# Nanobody substitutions against a SunI-like PH domain protein

The target is the sublancin immunity protein SunI-like PH domain-containing protein from Salipaludibacillus.

Target sequence: MLNVSVRTVADNLVVQWQMASIKIPMKDIIDVRQTEQNNYQGSKKLIRIGSYSGTESCLQITTYSLCYRLQCPHLDEIEGMVVTSMRERVERR

Starting nanobody, numbered sequentially: QVQLQESGGGLVQPGGSLRLSCAASGFTSPVNLWGWFRQAPGKEREFVAASSWIAGSTNYADSVKGRFTISTDNAKNTVYLQMNSLNSGDTAVYYCAADLGRIGVSNSESDYRYWGQGTQVTVSS

Predicted starting complex, target first:
């Protein structure tokens, strides 16, 4: 993972790219999926993270209010880690 | 590659019970959303039941509420459909469906990325 990192801290996803860091509360996430980098047609504000051009795919994380698109390598690994972290959050306590 | 394989279909008398299973293989990510759909001859495929692990919820089509129960065995990456009090209207090919990152239960076919080949359930006297 060279440019974009995704990890969990408490009940948040922490997405870091260059000098920026974004916290996404897992309770706000409604969808996580891979999709193509075509023109976005949703109504939510879109935040693009990363600039990787080795694939036409991105990882889209949709919350109640915002849509994030991660453009980076290793999308399968990141998707799996995100969904696993959300499941573990539900299982805690 | 992810594959879904249904099993447990067959011929059953009205009022009888049947348990369908669907096992997932080839997963590199955990399954969160499971669904069951069915298609009778000459009809559109219709929603039967869904379960989401993260949402902690289930949903059923009105026609099966109280008779069918969806459940999962996450260690085996398997979903089940327990079908009780079967009648002729339940005759159909039953399909297992799954999605990885969809959080809420969904009755829409387009929200499911993976599909099985189907298993026949026939209710006849």
């Amino acid at each position: 993972m060279l440019n974009v990192s995704v990890r969990t801290v408490a009940d948040n996803l922490v997405v870091q790219w260059q000098m920026a860091s974004i916290k996404i509360p897992m309770k706000d996430i409604i969808d996580v999926r891979q999709t193509e980098q075509n023109n976005y047609q949703g109504s939510k504000k879109l935040i693009r993270i990363g600039s990787y051009s080795g694939t036409e795919s991105c990882l889209q994380i949709t919350t109640y209010s915002l849509c994030y698109r991660l453009q980076c390598p290793h999308l399968d690994e990141i998707e799996g880690m995100v969904v696993t972290s959300m499941r573990e959050r539900v299982e805690r306590r | 590659q992810v594959q879904l394989q249904e099993s447990g279909g067959g011929l059953v008398q009205p009022g009888g019970s049947l348990r369908l299973s669907c096992a997932a293989s080839g997963f590199t990510s955990p399954v969160n959303l499971w669904g069951w759909f069915r298609q009778a001859p000459g009809k559109e495929r219709e929603f039967v039941a869904a379960s989401s692990w993260i949402a902690g919820s289930t949903n059923y089509a009105d026609s099966v509420k109280g008779r069918f129960t969806i459940s999962t065995d996450n260690a085996k990456n398997t979903v089940y459909l327990q079908m009780n009090s079967l009648n002729s209207g339940d005759t159909a090919v039953y399909y297992c469906a799954a999605d990885l990152g969809r959080i809420g239960v969904s009755n829409s076919e387009s929200d499911y990325r993976y599909w099985g080949q189907g298993t026949q359930v026939t209710v006849s006297s």

All structures and effects are computed, with each outcome drawn from a comparison of predicted interfaces rather than from measurement.

## CDR1, CDR2 and the helical face

W53S replaces the binder's Trp53, which lies against target Arg87 and Glu91 and hydrogen-bonds to the latter. The calculation disfavors this variant relative to the starting design, which remains the reference (the best design so far). No reliable binding pose emerges, perhaps because serine is too small to cover these long side chains.

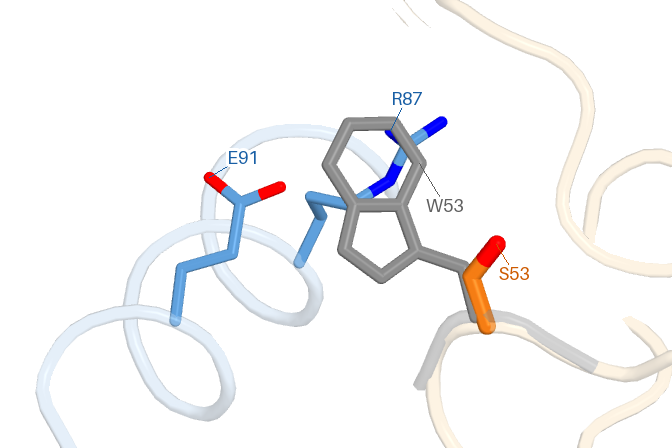
W53S beside target Arg87 and Glu91, with the old side chain gray, the new one orange and target residues blue. Only one of the repeated predictions is pictured each time, with dashes for its possible hydrogen bonds; only those that persist from model to model count as bonds in the text.

V31I enlarges a CDR1 valine that only grazes target Arg87. The variant is expected to be a stronger binder and becomes the reference. Ile31 makes no consistent target contact, but the binder's framework Asn74 now rests against Arg87, so the benefit may come indirectly from how the loop sits.

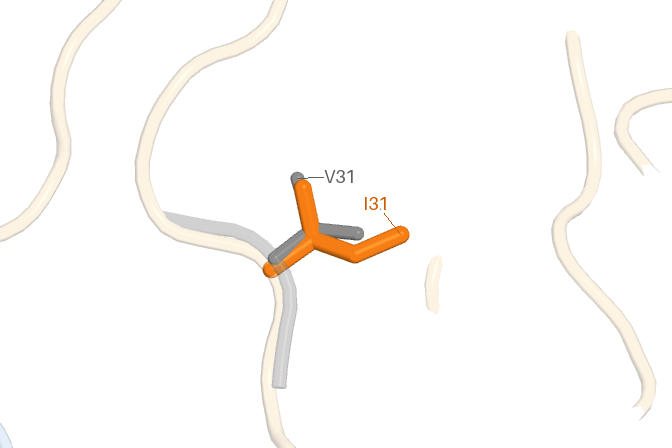
V31I, with no target residue near enough to be drawn.

W53F puts a smaller aromatic ring in place of the tryptophan lying on target Arg87 and Glu91. The calculation favors it, and it is carried forward with Ile31. Phe53 keeps both contacts and also reaches target Val90. The ring probably suits the nonpolar surface formed by this valine and the aliphatic parts of its charged neighbors.

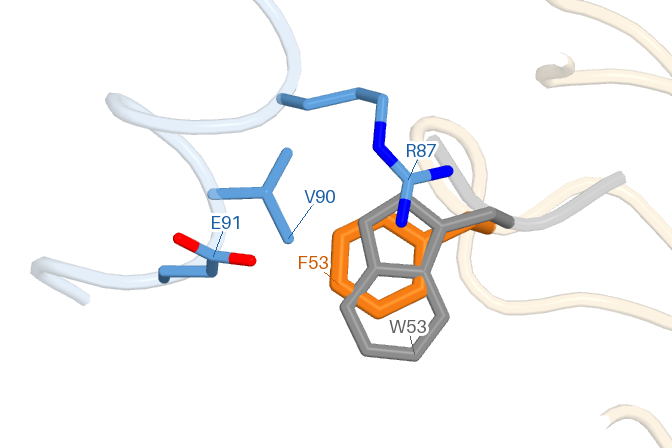
W53F with target Arg87, Val90 and Glu91.

F53R exchanges that ring, with its contacts to target Arg87, Val90 and Glu91, for a positive side chain. A much weaker binder is expected, and Phe53 stays. Arg53 retains only the Arg87 contact and brings like charges together, likely adding repulsion to the loss of packing.

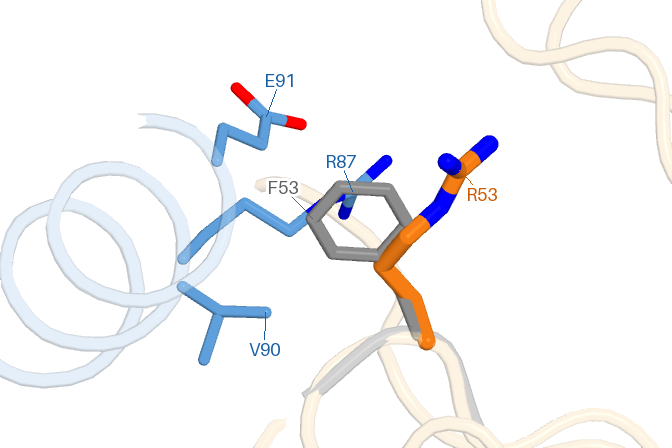
F53R with target Arg87, Val90 and Glu91.

## CDR3 along the strand and helical face

I103L alters a binder residue that touches target Ile30 and Met86 and forms a backbone hydrogen bond with Ile30. This variant is strongly disfavored by the calculation. Leu103 spreads across target Ile29, Ile30, Asp31 and Met86 but loses the backbone bond, while binder Arg102 gains a salt bridge to Asp31 and a backbone bond to Val32. The strand pairing seems to shift, possibly because leucine lacks the β-branching that encourages an extended backbone.

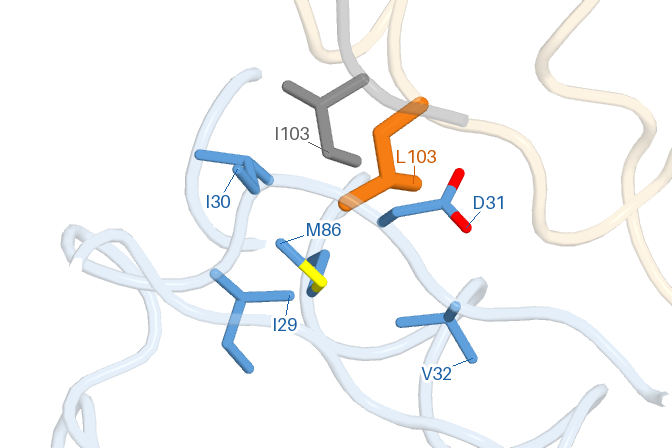
I103L with target Ile29, Ile30, Asp31, Val32 and Met86.

D111W replaces a CDR3 aspartate at the fringe of target Arg33. The variant is expected to bind far more weakly. Trp111 finds no stable partner, binder Ile103 loses its backbone bond to target Ile30, and binder Ile54 leaves target Val90. The bulky ring may disturb the loop, and any attraction to Arg33 is also forfeited.

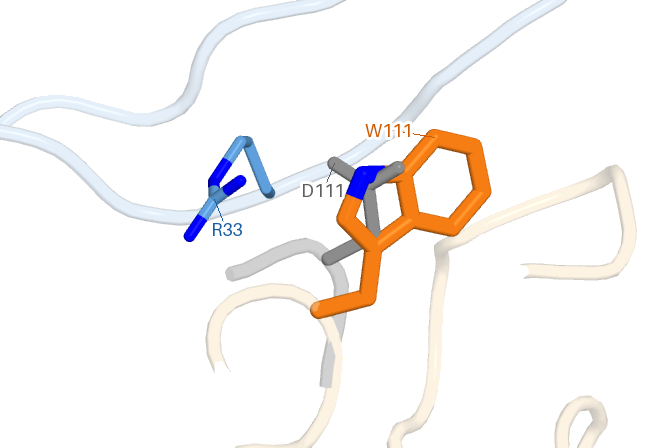
D111W with target Arg33.

L100F changes a binder leucine that brushes target Glu79 and Val83. The calculation disfavors it by a wide margin. Phe100 settles on target Gly80 and Val83, but binder Pro30 and Ile54 lose their contacts with target Thr84 and Val90, respectively. The ring may make its own contacts by displacing the other loops.

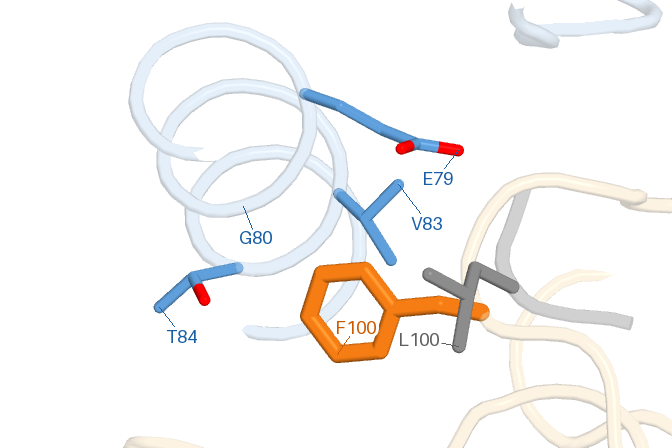
L100F with target Glu79, Gly80, Val83 and Thr84.

I103Y places an aromatic residue where the binder's isoleucine pairs with target Ile30 and touches Met86. Predicted binding is much weaker. Tyr103 still touches Ile30, but trades the backbone pairing for a hydrogen bond to target Asp31, and binder Arg102 bonds to the backbone of target Val32. As with leucine, a side chain without β-branching appears to rearrange the pairing.

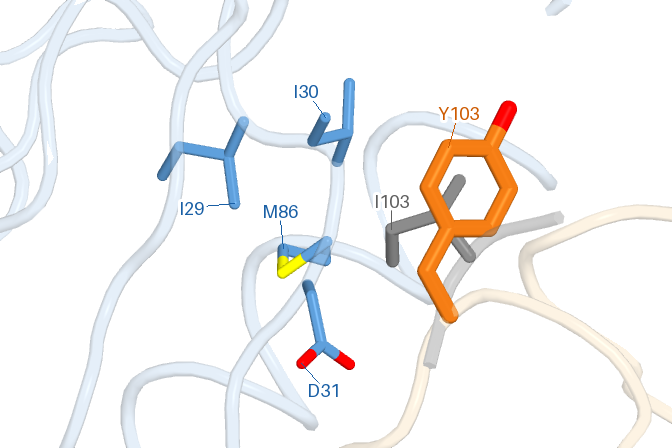
I103Y with target Ile29, Ile30, Asp31 and Met86.

R102E reverses the charge of a binder arginine lying near the similarly charged target Arg33. The variant is heavily disfavored by the calculation. Glu102 forms a salt bridge with Arg33, but also sits near target Asp31, and the backbone bond from binder Ile103 to target Ile30 disappears. With opposite charges adjacent on this strand, the swap seems to exchange one repulsion for another while upsetting the pairing.

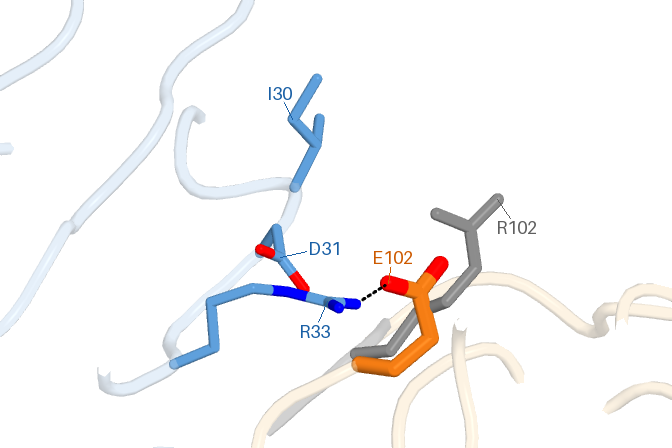
R102E with target Ile30, Asp31 and Arg33.

L100G removes the binder side chain that lightly touches target Glu79 and Val83. The result is expected to be a far weaker binder. Gly100 only skims Val83, and both the backbone bond to target Ile30 and binder Ile54's contact with target Val90 are lost. Leucine may therefore matter more for shaping CDR3 than for direct contact.

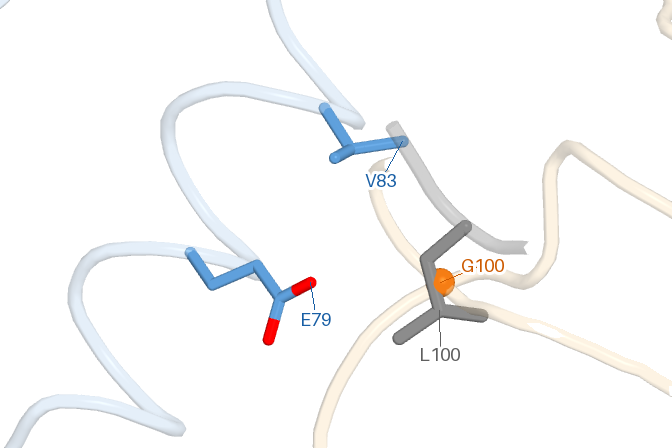
L100G with target Glu79 and Val83.

## Residues around Val83 and Arg87

F53N substitutes a small polar residue for the binder's ring on target Arg87, Val90 and Glu91. The calculation prefers the reference. Asn53 makes only glancing contact with Arg87, and neighboring Ile54 also loses target Val90. Together with the serine and arginine variants, this suggests that the site needs a broad nonpolar face.

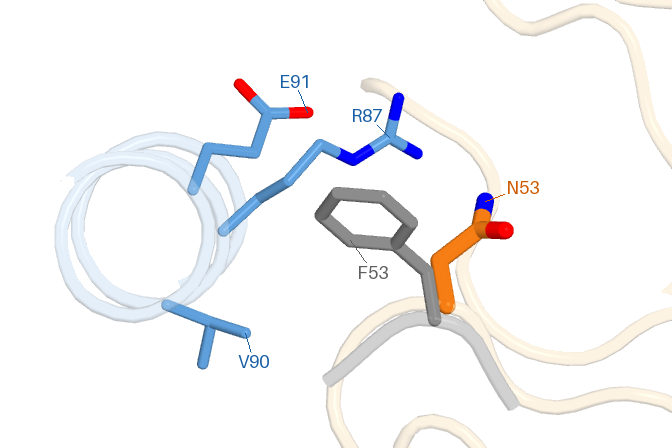
F53N with target Arg87, Val90 and Glu91.

L100P constrains the backbone at the binder leucine near target Glu79 and Val83. It is strongly disfavored by the calculation. Pro100 has marginal contact with Val83, while the backbone bond to target Ile30 and binder Pro30's contact with target Thr84 vanish. Larger, smaller and more rigid replacements all disrupt contacts elsewhere, consistent with leucine helping to position the loop.

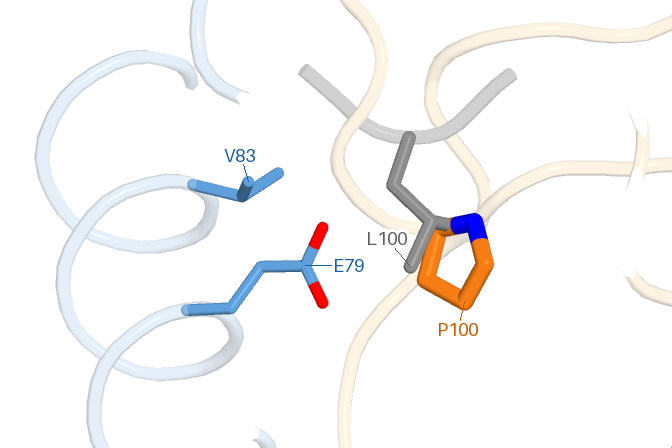
L100P with target Glu79 and Val83.

N32H replaces a CDR1 asparagine that has only slight contact with target Arg87. A much weaker binder is expected. The variant has no dependable pose, and the minor original contact does not explain so large an effect.

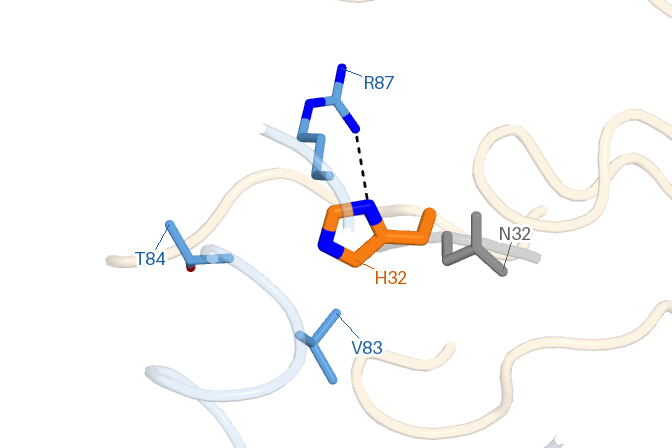
N32H with target Val83, Thr84 and Arg87.

I54Y enlarges the CDR2 residue resting on target Met86, Arg87 and Val90. The calculation disfavors the substitution. Tyr54 keeps these contacts and adds a hydrogen bond to the backbone of target Val83, against which binder Leu100 now also packs. The added contacts leave the decline unexplained, though a compact aliphatic residue may simply fit better.

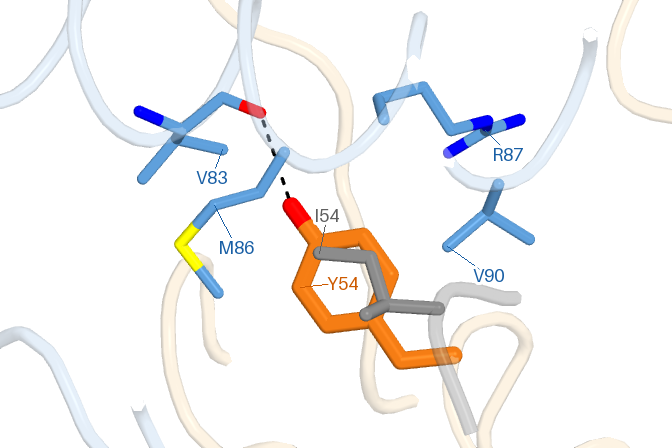
I54Y with target Val83, Met86, Arg87 and Val90.

I31F changes the binder's Ile31, whose backbone hydrogen-bonds to target Arg87 in the current reference. This variant is expected to be a weaker binder. The bond persists and binder Leu100 packs against target Glu79 and Val83, but binder Pro30 loses target Thr84. Isoleucine may be about the size that seats CDR1 well, with valine too small and phenylalanine too large.

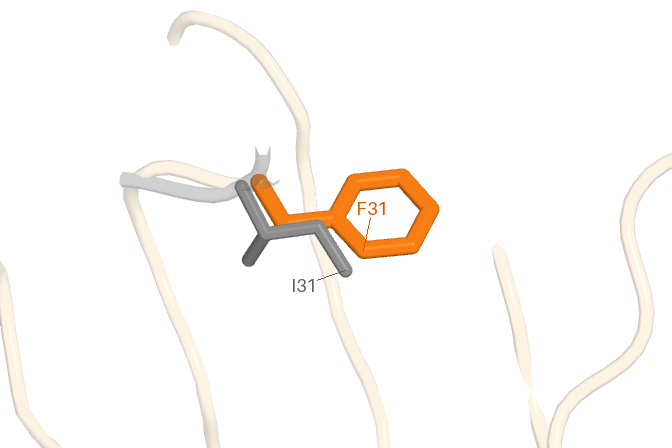
I31F, with no target residue within drawing range.

## CDR3 at the strand edge

I103V shortens the binder side chain that touches target Ile30 and Met86, at the site of the backbone bond to Ile30. The calculation strongly favors the variant, which becomes the reference. Val103 preserves both the bond and the packing with Ile30, although the Met86 contact and the salt bridge between binder Arg113 and target Glu79 are lost. Unlike leucine and tyrosine, valine retains β-branching, and its smaller size may ease the pairing. The contacts alone do not account for the size of the gain.

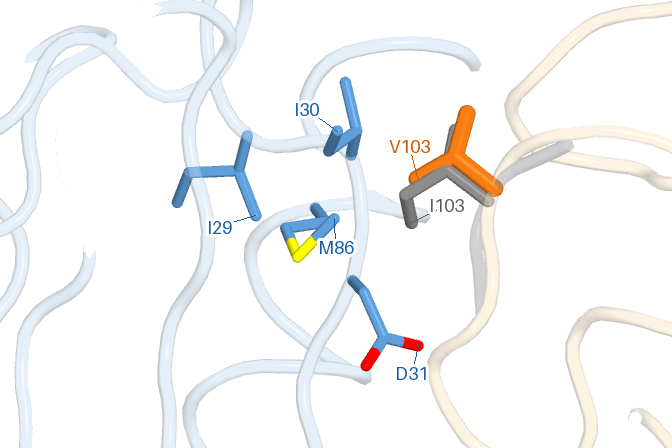
I103V with target Ile29, Ile30, Asp31 and Met86.

R102W replaces the binder arginine, which now lies loosely along target Ile30, Asp31, Val32 and Arg33. The variant is expected to bind much more weakly and is not kept. Trp102 packs against Asp31 but cannot complement its charge. Since glutamate also fares poorly, a flexible positive residue may suit this position.

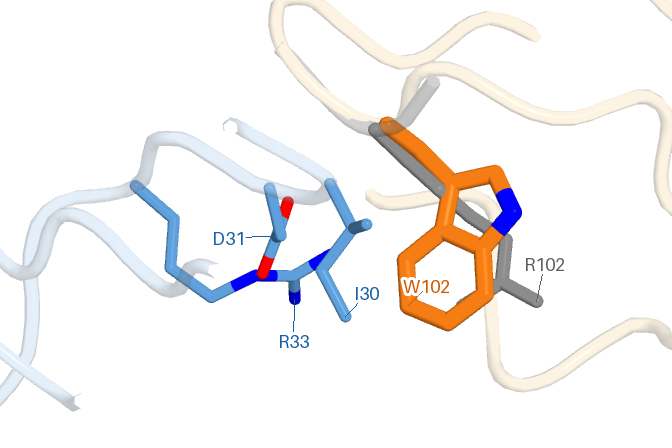
R102W with target Ile30, Asp31 and Arg33.

## The assembled interface

The best design combines V31I, W53F and I103V. It has a confidently predicted interface and is expected to be a much stronger binder than the starting nanobody.

Final sequence: QVQLQESGGGLVQPGGSLRLSCAASGFTSPINLWGWFRQAPGKEREFVAASSFIAGSTNYADSVKGRFTISTDNAKNTVYLQMNSLNSGDTAVYYCAADLGRVGVSNSESDYRYWGQGTQVTVSS

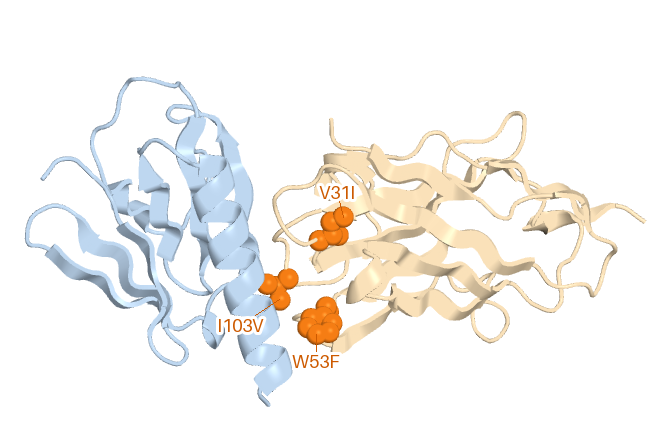
The whole final complex, with the target pale blue, the binder pale orange and side chains that differ from the start as orange spheres.

## What the predictions favor

On the helical face, the predictions favor nonpolar cover around target Arg87. Binder Phe53 spans Arg87, Val90 and Glu91, Ile54 covers Met86, Arg87 and Val90, and Pro30 rests on Val83, Thr84 and Arg87. Binder Asn74 and the backbone of Ile31 add hydrogen bonds to Arg87. Position 53 does best with an aromatic ring, while positions 31 and 54 prefer isoleucine to one.

At the strand, the predictions favor backbone pairing of binder Gly101 with target Val32 and binder Val103 with target Ile30, alongside a salt bridge from binder Asp99 to target Arg33. Position 103 does best with a small β-branched side chain.

The calculations argue against small polar or positive residues at binder position 53, and against leucine or tyrosine at 103. They also favor keeping the binder's Asn32, Leu100, Arg102 and Asp111, where every tested replacement is strongly disfavored despite the light original contacts. A new hydrogen bond, salt bridge or packing contact is no assurance of a predicted gain, particularly when it comes at the expense of the backbone pairing.